# Fitting a nanobody to a greasy groove with charged edges on YhcF

## The site and the starting nanobody

The site poses a mixed chemical problem. Isoleucine, leucine and valine side chains form a water-shy groove, the chain's own flexible start lies beside it, and acidic and basic residues ring the edge. A binder has to fill the greasy part without burying unpaired charge, and still satisfy the polar rim.

The target is YhcF, a DNA-binding transcriptional regulator of the GntR family from Bacillota; the sequence used may be only one of its domains.

Target sequence: MIVQLNLQCDVPLYLQLRNQIVLQIGEGLAQPGERLPTVRELAAQLGVNAMTVNKAYALLKQEGYLVQDRRAGTAVAKHFPPAADFTAKLERDLSLLTAESGLRGIDEETFLALCRKQYRRFGTGARTAKEGSGCSL

The binder is a nanobody, a single antibody domain that makes contact mainly through three loops, CDR1 to CDR3. Its residues are numbered sequentially along the chain, not by an antibody scheme.

Starting nanobody: QVQLQESGGGLVQAGGSLRLSCAASGNSISNWVVGWYRQAPGKEREFVAGIRNSATKYADSVKGRFTISRDNAKNTVYLQMNSLKPEDTAVYYCAAAEAVLAKPYWGQGTQVTVSS

A model of the two together, with the target as the first chain:
């Protein structure tokens, strides 16, 4: 289990859990089609209220990162097709991030370098934008 | 069903290096998610690094200093720890699971002590 929740953080636990699951899917640690524990099992494992896990799972299913199979339970989605409104959401989020970054003295080149660093972590598109700088294995 | 044995801990001066090993027996862990965790006295256990296939993840406090790797032929996962600091002092645990959210098997831990 690579999920760690911060009980001292202002971010709600269900959102922390949702975010960590998305990141681990993007990083390749959670594989497409991989089965997840039941709500009860994960809540017991993490020591949190079952409602916390239920909220995170529901949000992830709504967002298309998890799927529900009536017989097999909850699993990581096998495909992440372009969503019609995702680009618009991304642009709205970036507007706020770039405005705040600029106010804090982060210029365009620095911001773009940070973005490239995150993409190297996630291997987006399975074809890793840069052949591993020593991590070709 | 799977047993994990950590080794390679010890006492080292600040700035030094150690390599931890997590050897698995009872079943192959080549497709598994394997992670290193650490627990300092009086603190909660925290994530250090994880690996599955070629994907790796590091805690911010160790990025650039620690490297996780695996040798599937030896059924073993390694943690190379460079530029060690006194705050890296902890018991280091290996954990392995068939899936990222599955309940892991844990090793018994190996002590790492970094002196100033």

All structures and all binding changes below are a computational model's predictions; none has been observed in an experiment.

In the starting model, CDR3 supplies the greasy contacts: L101 lies against target I21, L36, P37 and L42, while V100 touches target Q24 and A30. In CDR2, R52 forms a salt bridge with target E34, and K57 forms one with target E27. The framework residue R45 uses its backbone to hydrogen-bond target Q4.

## Three loops around the target's first residues

The first mutant combines G35W in CDR1, A55V in CDR2 and L101F in CDR3. It is expected to be a far stronger binder than the starting design, and all three changes are carried forward. G35 had no steady contact, whereas W35 rests against target I2. Residue 55 moves from target G28 to L29. F101 reaches M1, I21, Q24, I25, A30, L36 and V76 of the target, and its backbone pairs with that of M1. The whole nanobody also settles differently, so the gain can't be assigned to any one change. A plausible reading is that the added nonpolar surface suits this greasy site.

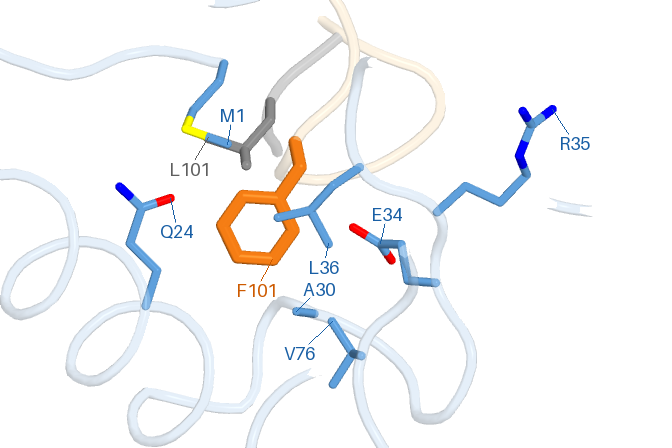
Close-up of L101F, with the old side chain in gray, the new one in orange and target residues M1, Q24, A30, E34, R35, L36 and V76 in blue. Only one of the repeated predictions is pictured each time, with dashes for its possible hydrogen bonds; only those that persist from model to model count as bonds in the text.

## The CDR3 tip: positions 101 and 102

The next mutant is A102I, beside the new phenylalanine. It is predicted to be neutral, so the best design so far keeps A102. Both residues make the same backbone-to-backbone hydrogen bond with target M1. With isoleucine, V33 also touches target L29 and D60 forms a salt bridge with target R120, yet the model sees no net benefit. The likely reason is that this position works mainly through its backbone, which the change leaves in place.

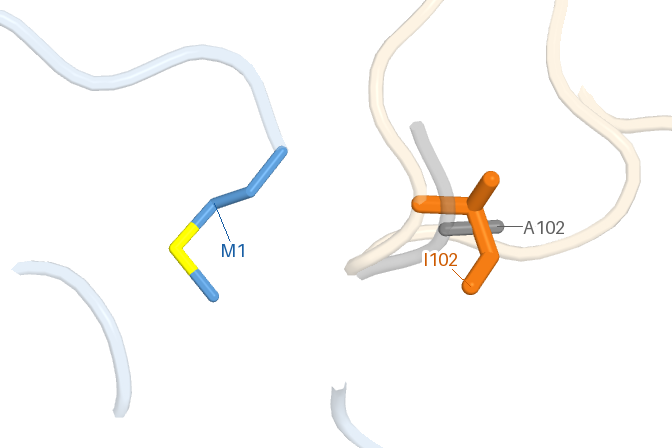
Close-up of A102I beside target residue M1.

F101Y adds a single hydroxyl group to the phenylalanine ring. The model predicts it to be strongly deleterious, and F101 stays. Phenylalanine touches target I21, I25 and V76; tyrosine loses all three, along with the backbone bond to M1. It gains a hydrogen bond to target Q24 and a contact with P37. Probably the polar hydroxyl is poorly suited to such a greasy pocket, and one new hydrogen bond doesn't make up for that.

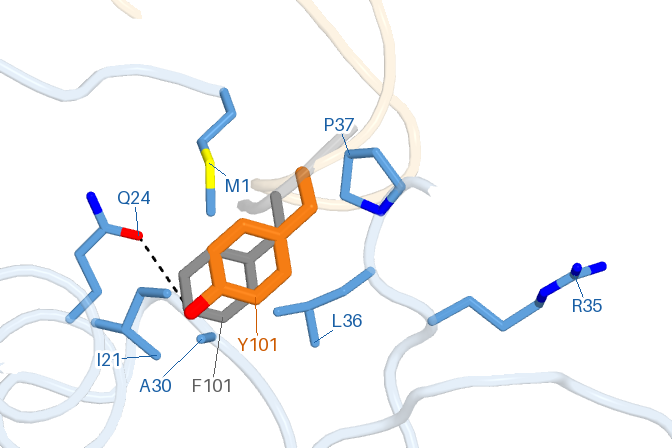
Close-up of F101Y with target residues M1, I21, Q24, A30, R35, L36 and P37.

F101T puts a small, polar side chain at the same position. Binding is predicted to diminish greatly, and the change is dropped. T101 keeps the backbone pairing with target M1 and gains hydrogen bonds, from its backbone to E34 and from its side chain to the backbone of R35. What it gives up is contact with target I21, Q24, I25, A30 and V76. Threonine is presumably too small and too polar to replace the ring's nonpolar surface.

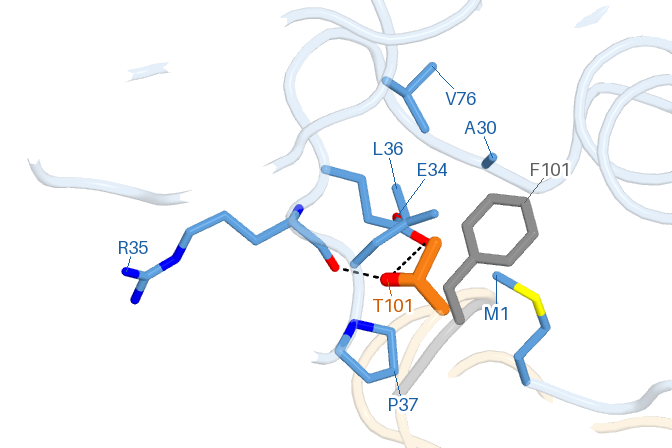
Close-up of F101T with target residues M1, A30, E34, R35, L36, P37 and V76.

## CDR1 and the valine before the tip

V33K changes a CDR1 residue that, in the best design so far, only grazes target L29. By the model, this mutant is far less likely to bind, and V33 is retained. The lysine version yields no reliable binding arrangement, so there are no new contacts to interpret. One reasonable inference is that a long, charged side chain is a poor replacement for a compact nonpolar one next to a leucine.

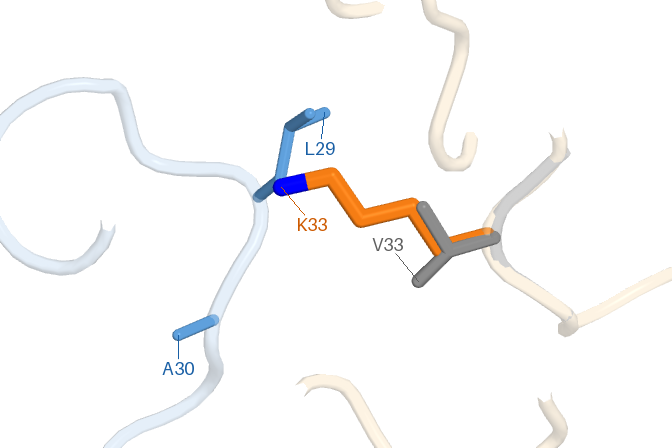
Close-up of V33K, laid onto the earlier design's pose, with target residues L29 and A30.

V100L alters the CDR3 residue just before F101. It is expected to be a weaker binder, so V100 remains. Leucine touches the same target residues as valine, Q24, L29 and A30, and its backbone makes the same hydrogen bond to E34. The contacts therefore don't explain the loss.

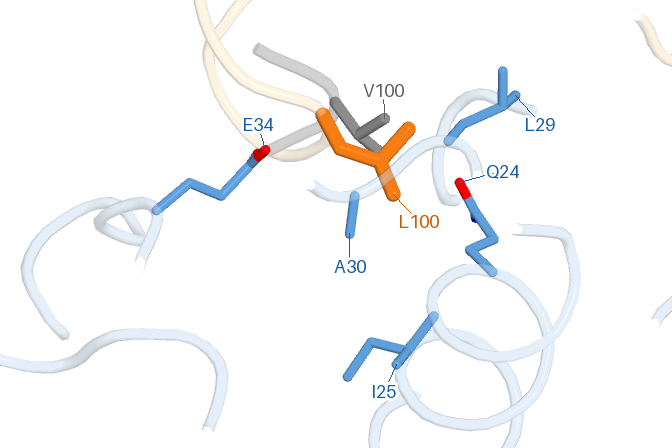
Close-up of V100L with target residues Q24, I25, L29, A30 and E34.

V100W places a much larger aromatic group at that position. The change is expected to hurt binding badly, and it is not kept. The model finds no dependable placement for this mutant, so the valine's contacts have no counterpart to compare. Tryptophan's bulk is the likeliest problem, since valine already sits close to three target residues.

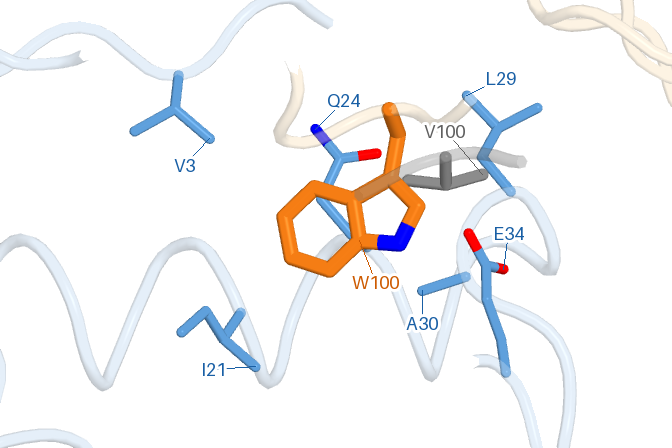
Close-up of V100W with target residues V3, I21, Q24, L29, A30 and E34.

## From the CDR2 edge to the E34 side of CDR3

One mutant joins K57R in CDR2 to A99V and F101Y in CDR3. It is predicted to be a far weaker binder than the best design so far, which stays unchanged. Before the changes, K57 forms a salt bridge with target E27, A99 lies against target E34, and F101 fills the greasy groove. Afterwards no trustworthy arrangement emerges. F101Y alone was already predicted to be strongly deleterious, which may be enough to account for the result; K57R and A99V can't be judged from this mutant.

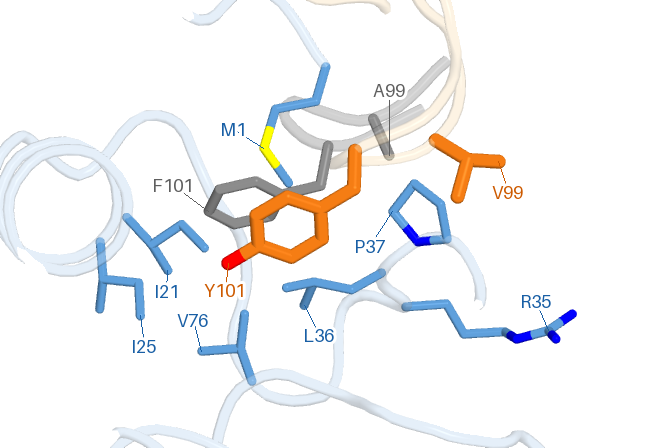
Close-up of F101Y and A99V, laid onto the earlier design's pose, with target residues M1, I21, I25, R35, L36, P37 and V76.

V100F tests an aromatic side chain smaller than tryptophan. Binding is predicted to diminish, and V100 is kept. F100 holds the valine's contacts with target Q24, L29 and A30 and its backbone bond to E34. Its neighbors fare less well: A99 loses target E34, and F101 loses I21 and Q24, while D60 gains a contact with K117. The larger ring may crowd the loop and cost F101 some of its hold.

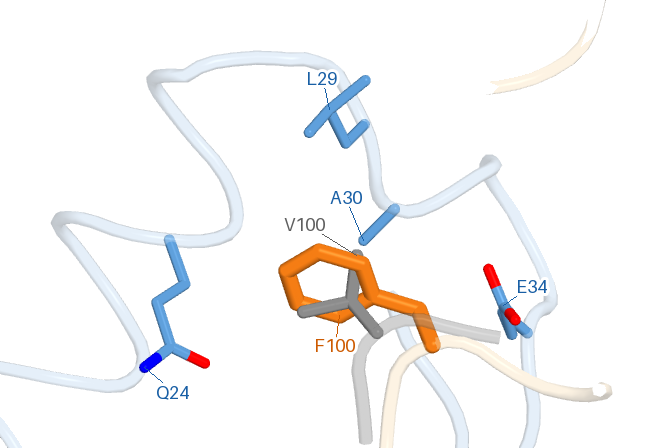
Close-up of V100F with target residues Q24, L29, A30 and E34.

A99G removes a methyl group from the CDR3 residue facing target E34. This mutant is expected to be a stronger binder, and G99 joins the best design so far. The local contact actually shrinks, as glycine hardly reaches E34. Elsewhere, the framework residue D60 now lies against target K117 and forms a salt bridge with R120. That pairing of opposite charges may contribute to the gain, though the contacts don't show how a change at 99 brings it about.

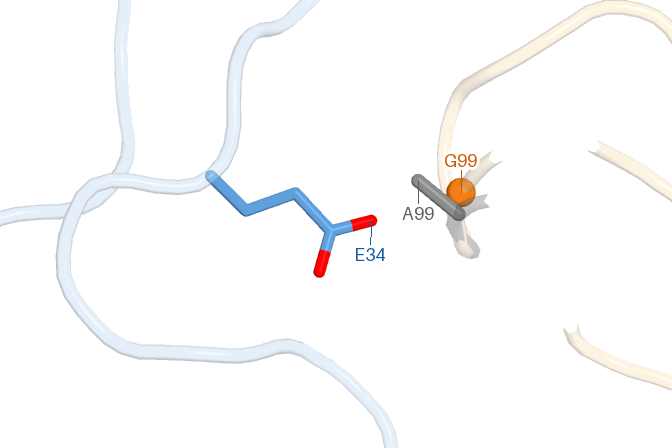
Close-up of A99G beside target residue E34.

## The tip again, in the updated design

F101L returns the starting design's leucine to the tip, now with the other accepted changes around it. It is predicted to be deleterious, and F101 stays. L101 touches target V3, I21, L36, P37 and L42, and its backbone bonds to Q45, much as in the starting model. The nanobody shifts, and D60 loses both K117 and R120. Leucine is nonpolar too, so the ring's greater size and flat aromatic face probably matter here. This comparison isolates the side chain at 101, which the first mutant could not do.

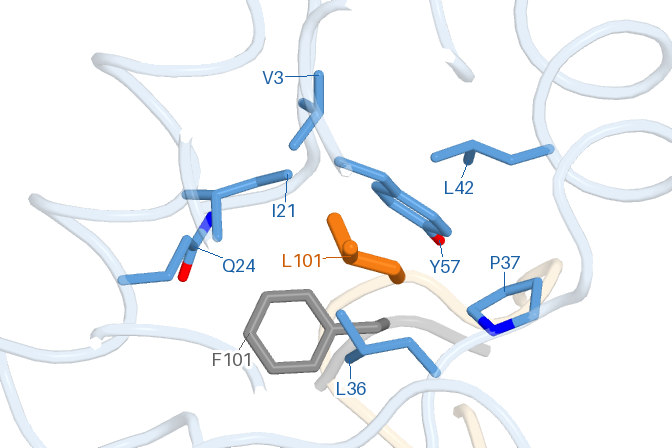
Close-up of F101L with target residues V3, I21, Q24, L36, P37, L42 and Y57.

The next mutant carries V55A, F101L and P104D together. It is far less likely to bind, by the model, and none of its changes is adopted. In the best design so far, V55 touches target L29, and P104 sits against target M1 and I2. The mutant gives no reliable arrangement. F101L alone was predicted to cost less than this, so the other changes seem to add to the harm; a charged aspartate facing nonpolar side chains is one candidate, but V55A can't be separated from it.

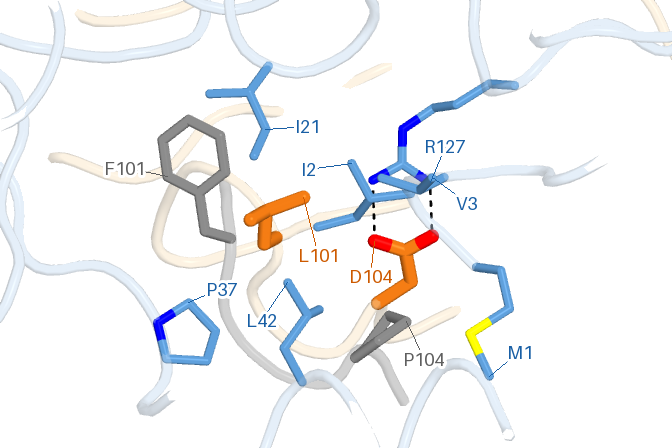
Close-up of F101L and P104D with target residues M1, I2, V3, I21, P37, L42 and R127.

A102G trims the residue after F101 to a bare hydrogen. It is expected to be a weaker binder, so A102 is retained. Alanine's backbone pairs with that of target M1; glycine loses this bond and merely skims P37 and Q45. R45 also loses its backbone bond to target Q4, and D60 loses K117 and R120, despite new contacts from W35, Y37 and F47 to the target's first two residues. Glycine's extra backbone flexibility may make the bond to M1 harder to hold.

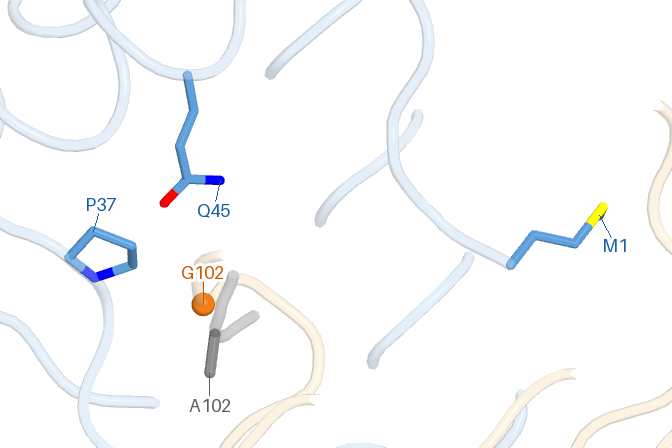
Close-up of A102G with target residues M1, P37 and Q45.

F101A cuts the tip side chain down to a methyl group. The predicted effect is a large loss of binding, and F101 remains. A101 touches only I21 and L42 of the target, with a backbone bond to Q24, and the pairing with M1 is gone. D60 also gives up its salt bridge with target R120. The simplest inference is that alanine is too small to cover the greasy surface that phenylalanine covers.

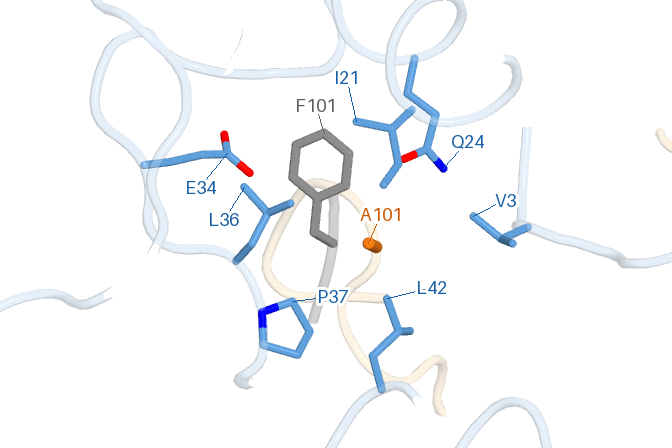
Close-up of F101A with target residues V3, I21, Q24, E34, L36, P37 and L42.

## The CDR2 edge near E27 and L29

K57L replaces a charged CDR2 side chain with a nonpolar one. It is predicted to be beneficial, and L57 enters the best design so far. In the preceding model, K57 touched target L29 and its side chain bonded to the backbone of E27, but its earlier salt bridge with E27 was no longer present. L57 lies against both E27 and L29. D60 exchanges its salt bridge with target R120 for one with K117, and F101 loses A30. Leucine probably suits L29 better, without lysine's cost of burying a charge.

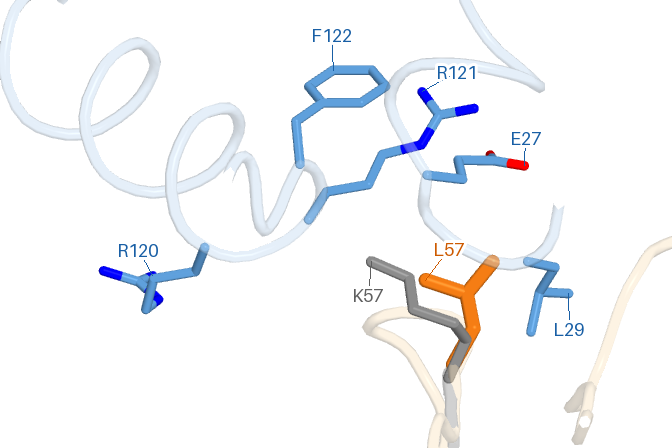
Close-up of K57L with target residues E27, L29, R120, R121 and F122.

Another mutant combines I51G in CDR2 with G99Q and A102L in CDR3. The model expects it to bind far more weakly, and all three changes are left out. Residue 51 hardly meets target L29 either way. Q99 gains contact with target E34, and L102 touches P37 but loses the backbone bond to M1. F101 also loses its own bond to M1 and its contacts with M1 and I25. The disturbed tip is a likely cause, though the three changes can't be told apart.

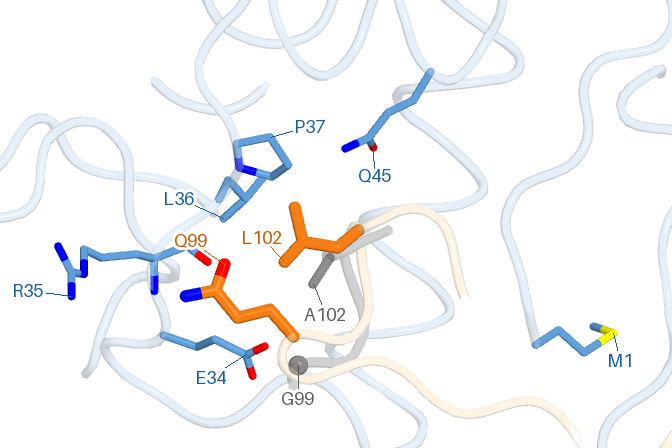
Close-up of A102L and G99Q with target residues M1, E34, R35, L36, P37 and Q45.

## CDR1 once more, and both ends of the interface

V33L makes a modest, nonpolar enlargement in CDR1. Binding is predicted to fall sharply, and V33 is kept. Valine touches target L29 in the best design so far, while the leucine mutant has no dependable arrangement at all. Since leucine is also nonpolar, charge can't be the issue here; its extra length may simply not fit.

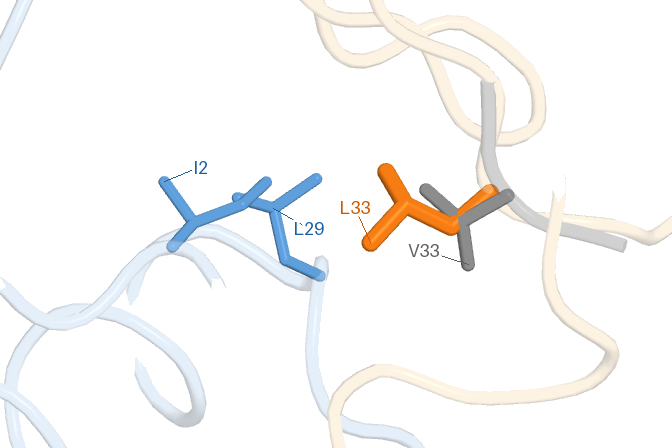
Close-up of V33L with target residues I2 and L29.

V33A, F101V and K103R are made together, touching CDR1 and CDR3. This mutant is expected to be a far weaker binder, and the best design so far stands. A33 has no steady contact with the target. V101 touches V3, I21, P37 and L42 but loses M1, Q24, I25, L36 and V76. R103 keeps K103's contact with target Q45 and adds hydrogen bonds, yet the nanobody shifts and A102 loses its bond to M1. Smaller side chains at 33 and 101 probably leave greasy surface uncovered, though their shares can't be separated.

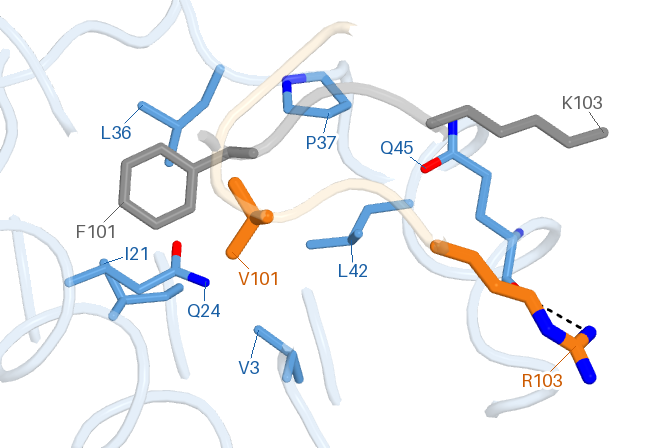
Close-up of F101V and K103R with target residues V3, I21, Q24, L36, P37, L42 and Q45.

The overall best is therefore the design carrying G35W, A55V, L101F, A99G and K57L. It is predicted to be a far stronger binder than the starting nanobody.

Final nanobody: QVQLQESGGGLVQAGGSLRLSCAASGNSISNWVVWWYRQAPGKEREFVAGIRNSVTLYADSVKGRFTISRDNAKNTVYLQMNSLKPEDTAVYYCAAAEGVFAKPYWGQGTQVTVSS

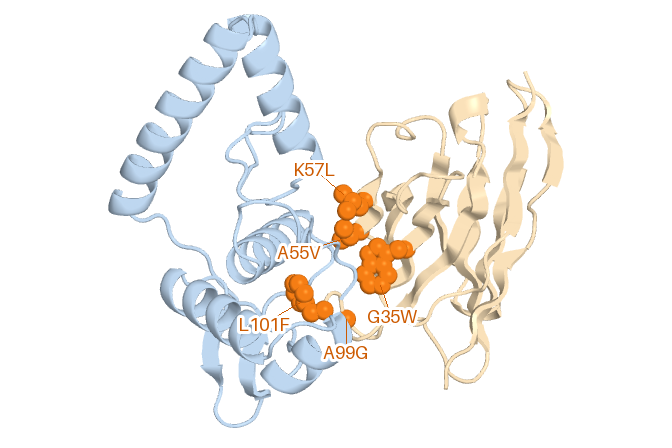
The whole final complex, with the target in pale blue, the binder in pale orange and the side chains that differ from the start as orange spheres.

## What this target wants from a binder

The predictions favor a large, wholly nonpolar aromatic side chain at binder position 101, set among target M1, I21, I25, L36 and V76. Phenylalanine is preferred there over tyrosine, threonine, leucine and alanine, each tested alone; valine was tried only alongside other changes. Size without polarity seems to be the requirement.

Close to that anchor, the predictions favor restraint. Position 100 should stay valine, as leucine and phenylalanine are predicted to weaken binding and tryptophan to damage it badly. Position 33 also favors valine over lysine or leucine, and alanine there was seen only in a combination. At 102, alanine and isoleucine come out equal and glycine worse, which fits a need to preserve the backbone bond to target M1. At 99, glycine is preferred over alanine, for reasons the contacts leave unclear.

On the CDR2 edge, leucine at 57 is favored over lysine beside target L29, even with the acidic E27 close by. W35 and V55 belong to the best design, but they arrived together with F101, so their own value remains unproven.

Charge appears to belong at the rim. In the final model, R52 pairs with target E34 and D60 with target K117, while the backbone of R45 bonds to Q4. None of these three residues was ever changed, so keeping them is a sensible precaution and not a tested rule. What the predictions advise against most clearly is a polar or undersized side chain at 101, and added bulk at 33 or 100.